Q: What surface does this minibinder cover on its target, a TrkA family potassium uptake protein from Bacillota?

Target: MKKQQYIVFGLNRFGTSVARTLAAAGNEVVAVDQDADRVAQIADDVSYAVQVDVADEDAMSGLGMEHMDGAVIAVASNMEASIVIAMKCKEYNIPQIIATGKNEVHGKVLKKLGVTRVVFPEVEMGARVGKYLTARDFSDWINLSNDYSMVEMAIPSAWVGKTLRELDLRNKYGMNIAGIRINNHMNLQFSPDEKLQKDMQMYVIGKDKDLQHFNG

Starting binder: DPLYDFYFELLLKSLVQIDEGGDPKESEKKYQQLLDNIEDFAKGNKQIERLVRNFRRAYKVFVKQ

Predicted complex (target, then binder):
Amino acid sequence: MKKQQYIVFGLNRFGTSVARTLAAAGNEVVAVDQDADRVAQIADDVSYAVQVDVADEDAMSGLGMEHMDGAVIAVASNMEASIVIAMKCKEYNIPQIIATGKNEVHGKVLKKLGVTRVVFPEVEMGARVGKYLTARDFSDWINLSNDYSMVEMAIPSAWVGKTLRELDLRNKYGMNIAGIRINNHMNLQFSPDEKLQKDMQMYVIGKDKDLQHFNG
Amino acid sequence: DPLYDFYFELLLKSLVQIDEGGDPKESEKKYQQLLDNIEDFAKGNKQIERLVRNFRRAYKVFVKQ
Repeated sequence: MKKQQYIVFGLNRFGTSVARTLAAAGNEVVAVDQDADRVAQIADDVSYAVQVDVADEDAMSGLGMEHMDGAVIAVASNMEASIVIAMKCKEYNIPQIIATGKNEVHGKVLKKLGVTRVVFPEVEMGARVGKYLTARDFSDWINLSNDYSMVEMAIPSAWVGKTLRELDLRNKYGMNIAGIRINNHMNLQFSPDEKLQKDMQMYVIGKDKDLQHFNG
Repeated sequence: DPLYDFYFELLLKSLVQIDEGGDPKESEKKYQQLLDNIEDFAKGNKQIERLVRNFRRAYKVFVKQ
């Protein structure tokens, strides 16, 4: 796996999680916050943890931004700082710039300033939780595209003892089996002639509309 | 500071109107006028003066896109 270089501005829960995840994957990470305690708490988990007032444009010149493959701007609580950082990231020609947005208007400005993707973590996770709570028979939901998703589901009691061939899930429900998990073991080549068991979890790919219409 | 928050929201919305409004030249004129008015009304307020400087810089980047 190719090692890349990232800078993360803002070490709130979102920024800290991003920085640790990038570092755990073997990348070089520069983590930046003005709060010395936040910097100290992450210092052992990343390549460099630096205390910088991001509202101070001159302070950013020593961070090696010209070498970064990506930047994460996680300071939506300070919308002005996020705008300043976005402009600097664009000035340094950072090819991947991801920022958290405070609201829709702030996000539109960030996007126009050169941010490649604006995210709204609380809104996005809230929508995921809401879908989980209202989804009948699914234990997880992962968007794959605008109209396709992958879901995890338990085997409905009516399907126990039947085979995938007998159930014909693709034609009846638009559900394409991606794999079956038994305990912690994933079987991507589950035979359509083997009987489904109660302790299995199915991973299913399908159109959002077909998955949402599923009644078990 | 409520005054800072008020001006920030006005500037942010006005900047977006340059891109989304029906007449970009009209929207740019309104944005520049808003900046000038805020600068005059808030003279001596360092926080708001910084805000104005940053939005003048943002405008330059915004219109080049």

A: It covers a helical patch where the target's hydrophobic Met79, Ile83, Val84, Met87, Val105, Val109 and Leu113 lie alongside acidic Glu57 and Glu80 and basic Lys108 and Lys112. Binder helices 1 and 3 face this patch. The structures and binding effects here are computed, so they are plausible guesses rather than measurements. Each variant is compared with the template, the best binder so far.

Q: What does Glu9Arg + Leu12Val + Asp19Pro + Phe62Lys do?

A: It brings a large predicted loss, with no reliable pose. In the template, Leu12 touches target His106 and Val109, while Asp19 and Phe62 meet target Lys112. Proline may distort helix 1, and the new lysine may repel Lys112.

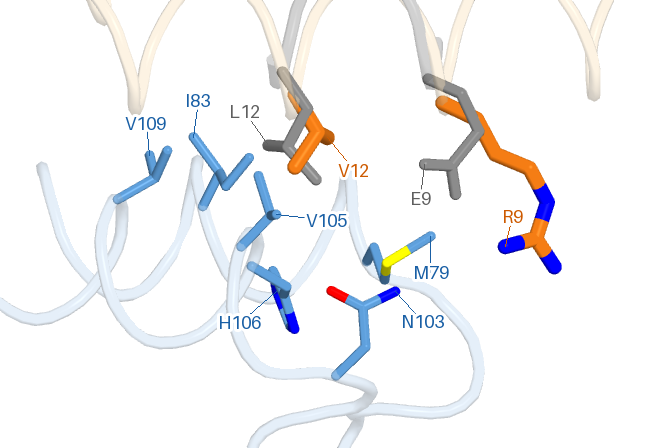
Leu12Val and Glu9Arg are overlaid on the template's pose near target Met79, Val105 and Val109, with old side chains gray, new ones orange and target residues blue. Each close-up shows one of several predicted models, with close polar atoms joined by dashes; the description keeps to bonds found in a majority of the models.

Q: And Leu12Val + Phe55Leu + Phe62Trp + Gln65Glu?

A: This variant is predicted to bind worse. Leu55 settles against target Ile83 and Trp62 reaches target Val109, but the shorter Val12 trades target His106 and Val109 for Val105, and Glu65 leaves target Lys112. Those losses may outweigh the additions.

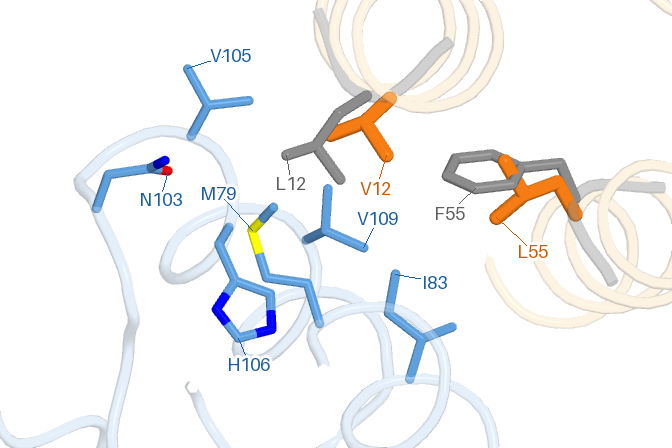
Leu12Val and Phe55Leu appear with target Ile83, Val105, His106 and Val109.

Q: What about Glu9Met + Arg50Lys + Ala58Tyr?

A: Predicted affinity decreases. Met9 gains target Met79 and Val105, and Tyr58 rests on target Ile83 and Met87. However, position 50 loses its salt bridge to target Glu80, and binder Leu51, Asn54 and Arg57 lose packing, perhaps displaced by the ring.

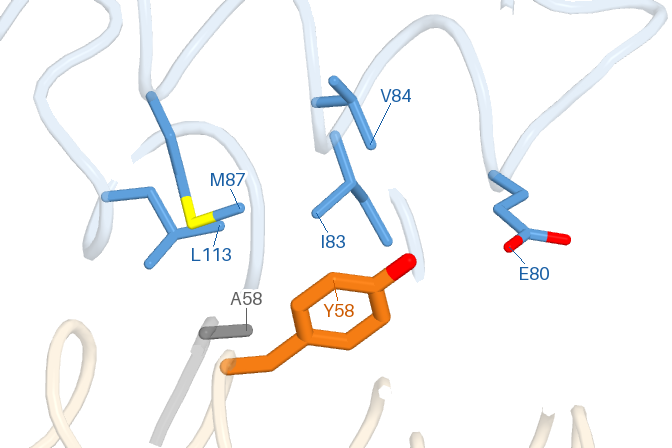
Ala58Tyr is shown beside target Ile83, Val84 and Met87.

Q: How does Arg50Lys + Ala58Phe fare?

A: The prediction is essentially unchanged, so the template stays. Phe58 covers target Ile83, Val84 and Met87, but the same salt bridge and neighboring packing disappear, suggesting an even trade.

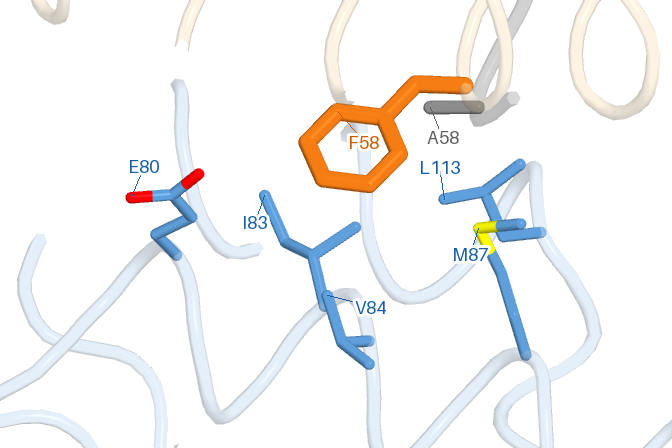
Ala58Phe is shown beside target Ile83, Val84 and Met87.

Q: What happens with Lys13Tyr + Gln65Asn?

A: It gives a predicted gain and becomes the template. Position 13 only grazes target Val105 before and after. At the binder's tip, Asn65 keeps its contact with target Lys112 and adds hydrogen bonds, including to that residue's backbone. The shorter amide is the likelier contributor, though it is not tested alone.

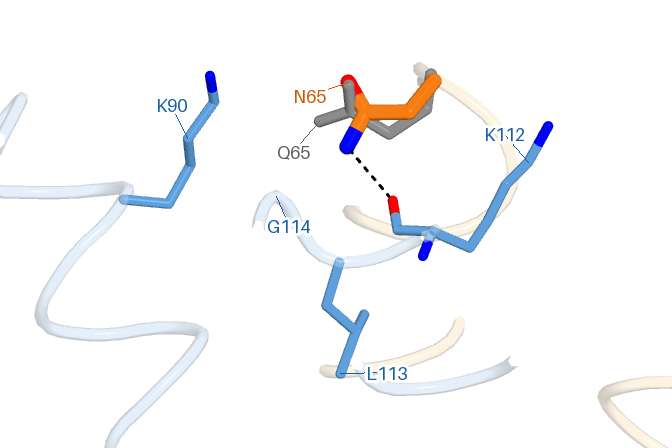
Gln65Asn appears with target Lys112, Leu113 and Gly114.

Q: And Tyr4Gly + Asp19Glu + Arg57Asn?

A: The calculation strongly disfavors it. Glu19 preserves the salt bridge to target Lys112, but Asn57 loses the one to target Glu57. Gly4 gives up tyrosine's hydrogen bond and packing with target Glu80, and may also loosen helix 1.

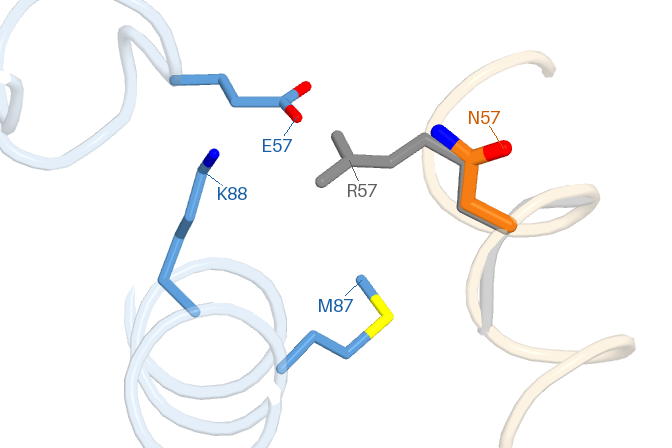
Arg57Asn is drawn with target Glu57, Met87 and Lys88.

Q: What does Asp19Trp + Asn65Glu do?

A: It underperforms in silico. Trp19 spreads across target Lys108, Val109 and Lys112 but cannot form a salt bridge, and Glu65 loses the hydrogen bonds to Lys112. Broader contact apparently does not replace these polar links.

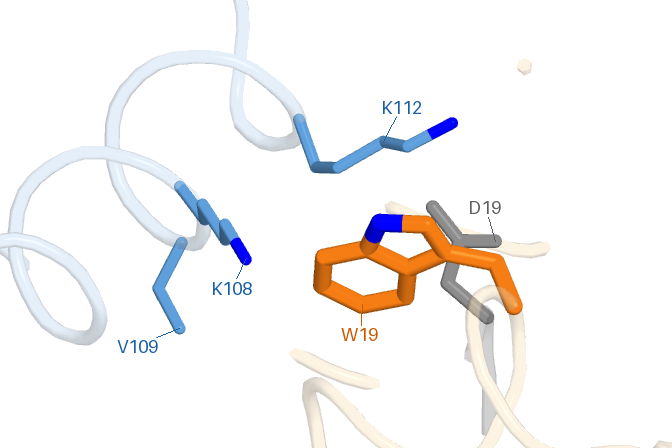
Asp19Trp is shown with target Lys108, Val109 and Lys112.

Q: How about Tyr4Asn + Leu51Asn + Arg57Asn + Asn65Gln?

A: Predicted affinity falls sharply, and the binder's placement is uncertain. All four positions touch the target in the template, with Tyr4 and Leu51 both against target Glu80, so several supports may fail together.

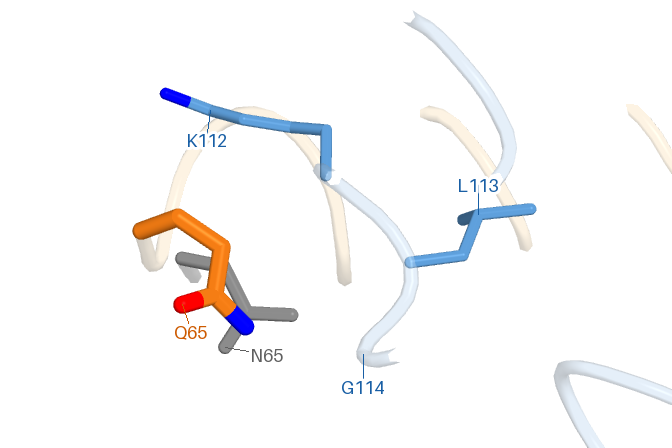
Asn65Gln appears with target Lys112, Leu113 and Gly114.

Q: And Gln32Asn + Arg53Lys + Val61Glu + Asn65Gln?

A: The result is a predicted loss. Positions 32 and 53 make no lasting target contact either way. Glu61 loses target Leu113 and puts a charge against hydrophobic Met87, while Gln65 touches target Lys112 without asparagine's hydrogen bonds.

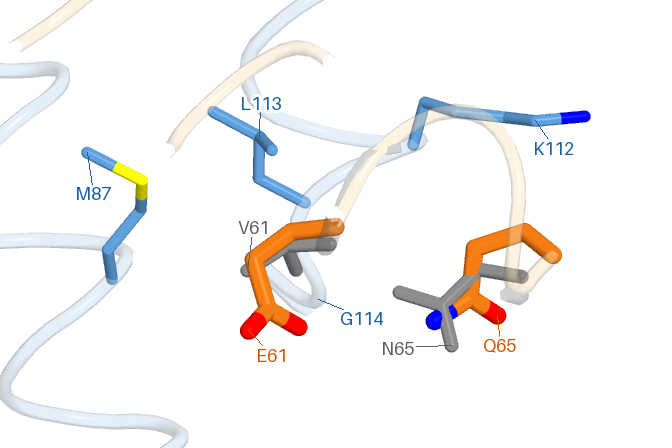
Val61Glu and Asn65Gln are drawn with target Met87, Lys112 and Leu113.

Q: What comes of Arg57Asn + Ala58Phe?

A: It is predicted to bind worse. Phe58 again reaches target Ile83 and Val84 while binder Leu51 and Asn54 lose packing. Asn57 forfeits the salt bridge to target Glu57 and only brushes Met87.

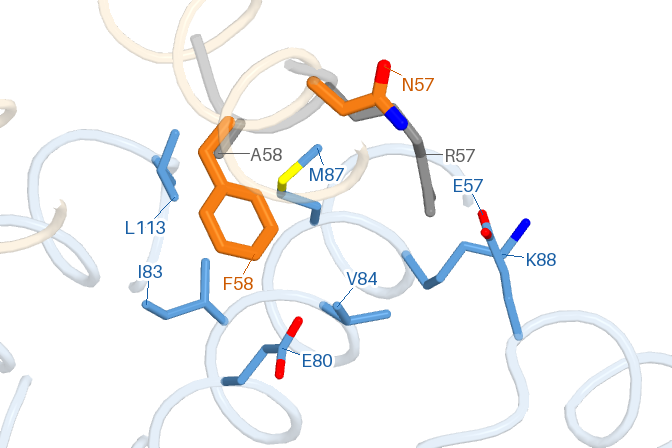
Ala58Phe and Arg57Asn appear with target Glu57, Ile83, Val84 and Met87.

Q: What about Asp19Tyr + Glu20Ala + Asn54Ile + Asn65Asp?

A: It underperforms badly in silico, yielding no dependable pose. The mutations remove the acids that pair with target Lys112 and Lys108 and the amide that hydrogen bonds to target Glu80, plausibly weakening both sides of the interface.

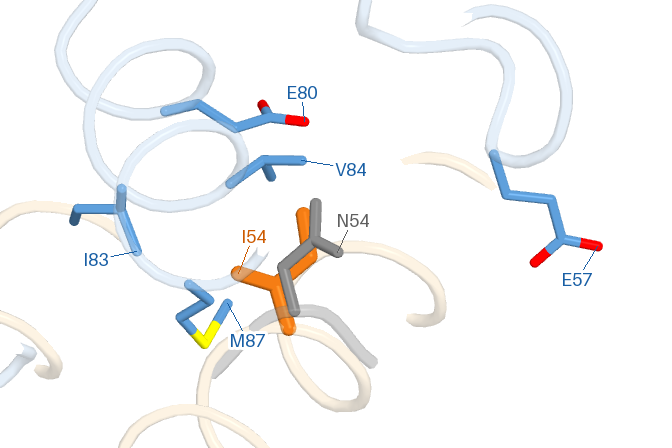
Asn54Ile is shown with target Glu80, Ile83 and Val84.

Q: And Asp19Glu + Ala58Pro?

A: A large predicted loss follows, with no trustworthy placement. Ala58 lies against target Met87 in the template, and proline there probably disrupts helix 3. Glu19 keeps its salt bridge in an earlier variant, but that also fares poorly, so it may share the blame.

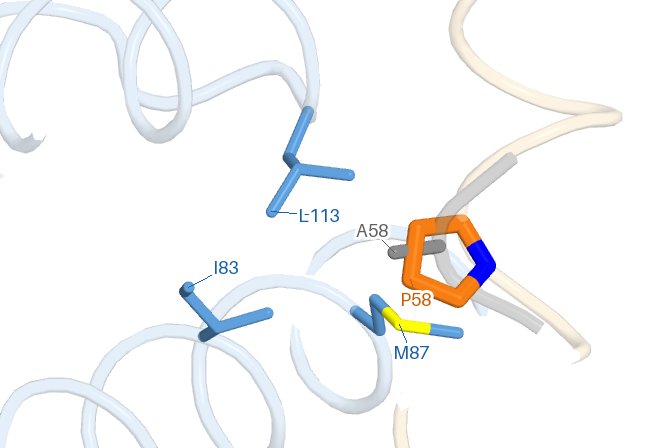
Ala58Pro is drawn with target Ile83, Met87 and Leu113.

Q: How does Glu20Asp + Val61Glu + Asn65Gln do?

A: The calculation disfavors it. Asp20 keeps the charge but seems too short to reach target Lys108. Glu61 again loses target Leu113, and Gln65 the hydrogen bonds to target Lys112.

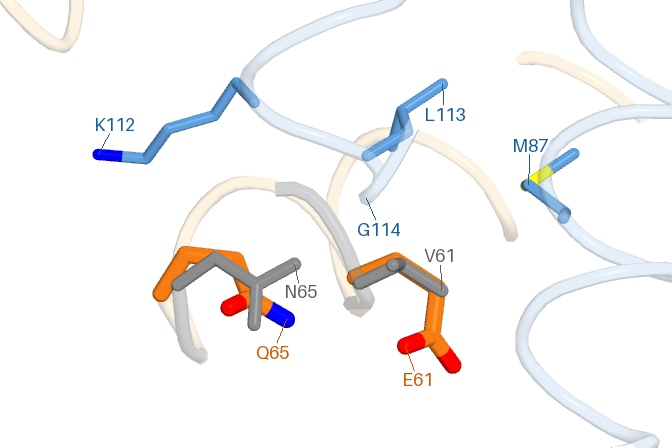
Asn65Gln and Val61Glu appear with target Met87, Lys112 and Leu113.

Q: What happens with Leu15Ile + Val16Leu + Glu20Arg + Leu51Asn?

A: Predicted affinity drops steeply, and the pose is unresolved. Arg20 puts a positive charge where glutamate pairs with target Lys108, which suggests repulsion. Reshaping positions 15 and 16 may also spoil their fit against target Val109 and Val105.

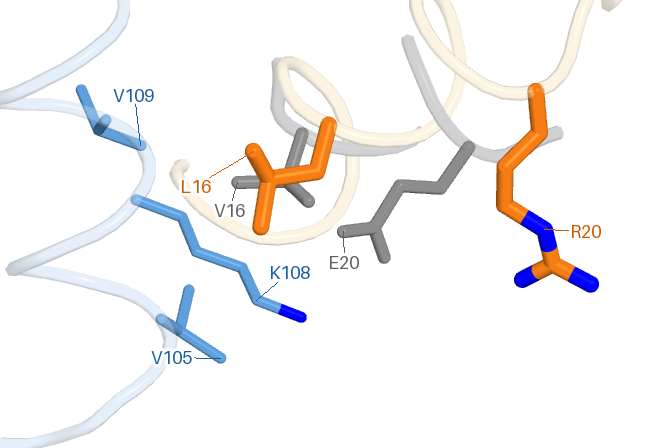
Val16Leu and Glu20Arg are shown with target Val105, Lys108 and Val109.

Q: And Phe41Ala + Arg57Ala + Phe62Tyr?

A: This variant outperforms the template in silico and replaces it. Position 41, on helix 2, stays off the interface, and Tyr62 keeps phenylalanine's contacts with target Val109 and Lys112. Ala57 still touches target Met87, shedding both the salt bridge to target Glu57 and a like-charge approach to target Lys88. Binder Glu20 also loses target Lys108, so the contacts do not readily explain the gain.

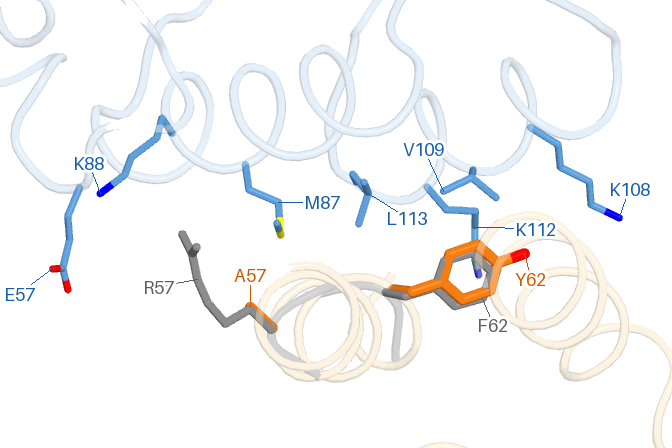
Phe62Tyr and Arg57Ala appear with target Glu57, Met87, Lys88, Val109 and Lys112.

Q: What does Val16Ala + Arg50Glu + Ala58Gly + Tyr62Arg do?

A: It is predicted to bind far worse, with no convincing pose. On the template's geometry, Glu50 would face target Glu80 and Arg62 target Lys112, both like-charge pairings. Ala16 and Gly58 also offer less hydrophobic surface.

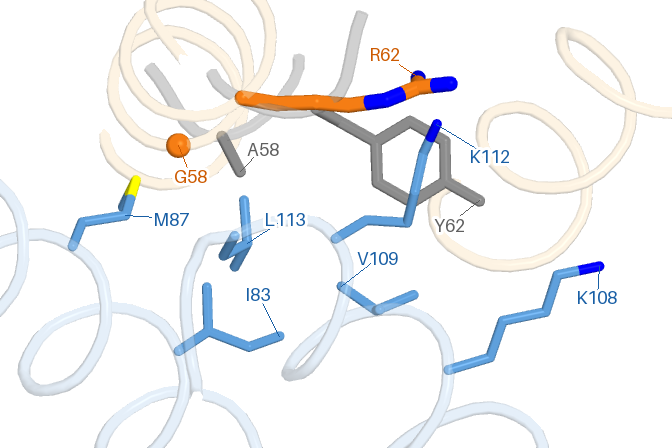
Tyr62Arg and Ala58Gly are overlaid on the template's pose near target Met87, Val109 and Lys112.

Q: How about Leu10Lys + Glu28Lys + Asp40Glu + Ala57Lys?

A: Predicted affinity increases, and all four mutations are kept. Lys57 restores the salt bridge to target Glu57 and retains Met87, apparently without arginine's closeness to target Lys88. Binder Glu20 regains target Lys108 and Tyr62 adds target Leu113, though Asn65's backbone loses its hydrogen bond. Positions 10, 28 and 40 make no steady target contact but could contribute indirectly.

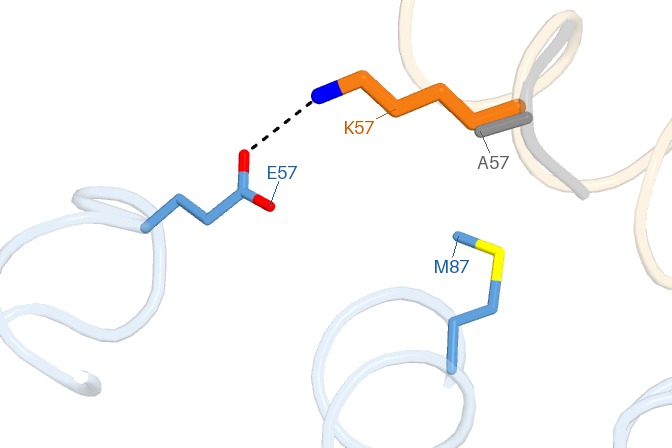
Ala57Lys is drawn with target Glu57 and Met87.

Q: Which design comes out best overall?

A: The one carrying Leu10Lys + Lys13Tyr + Glu28Lys + Asp40Glu + Phe41Ala + Arg57Lys + Phe62Tyr + Gln65Asn. It is predicted to bind far better than the starting binder, with a confidently modelled interface.

Final binder: DPLYDFYFEKLLYSLVQIDEGGDPKESKKKYQQLLDNIEEAAKGNKQIERLVRNFRKAYKVYVKN

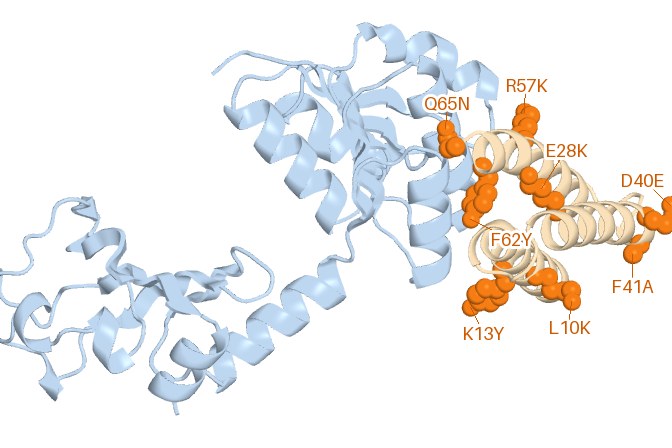
The whole final complex shows the target in pale blue and the binder in pale orange, with side chains that differ from the start as orange spheres.

Q: What does this target want from a binder?

A: The predictions favor a hydrophobic center bordered by matched polar groups, although grouped mutations leave individual roles uncertain. On helix 1, Phe8, Leu12, Tyr13, Leu15 and Val16 cover target Met79, Val105 and Val109. On helix 3, small Ala58, nonpolar Val61 and aromatic Tyr62 cover target Met87, Val109 and Leu113.

Around them, binder Tyr4, Arg50 and Asn54 give target Glu80 hydrogen bonds and a positive partner. Acidic Asp19 and Glu20 pair with target Lys112 and Lys108, and Asn65 bonds to the backbone of Lys112. Binder Lys57 pairs with target Glu57, though alanine is also tolerated.

The calculations disfavor variants that put proline or glycine in the contacting helices, set like charges face to face, charge position 61 or replace Asn65. A large ring at position 58 adds contacts but comes with losses nearby and no predicted gain.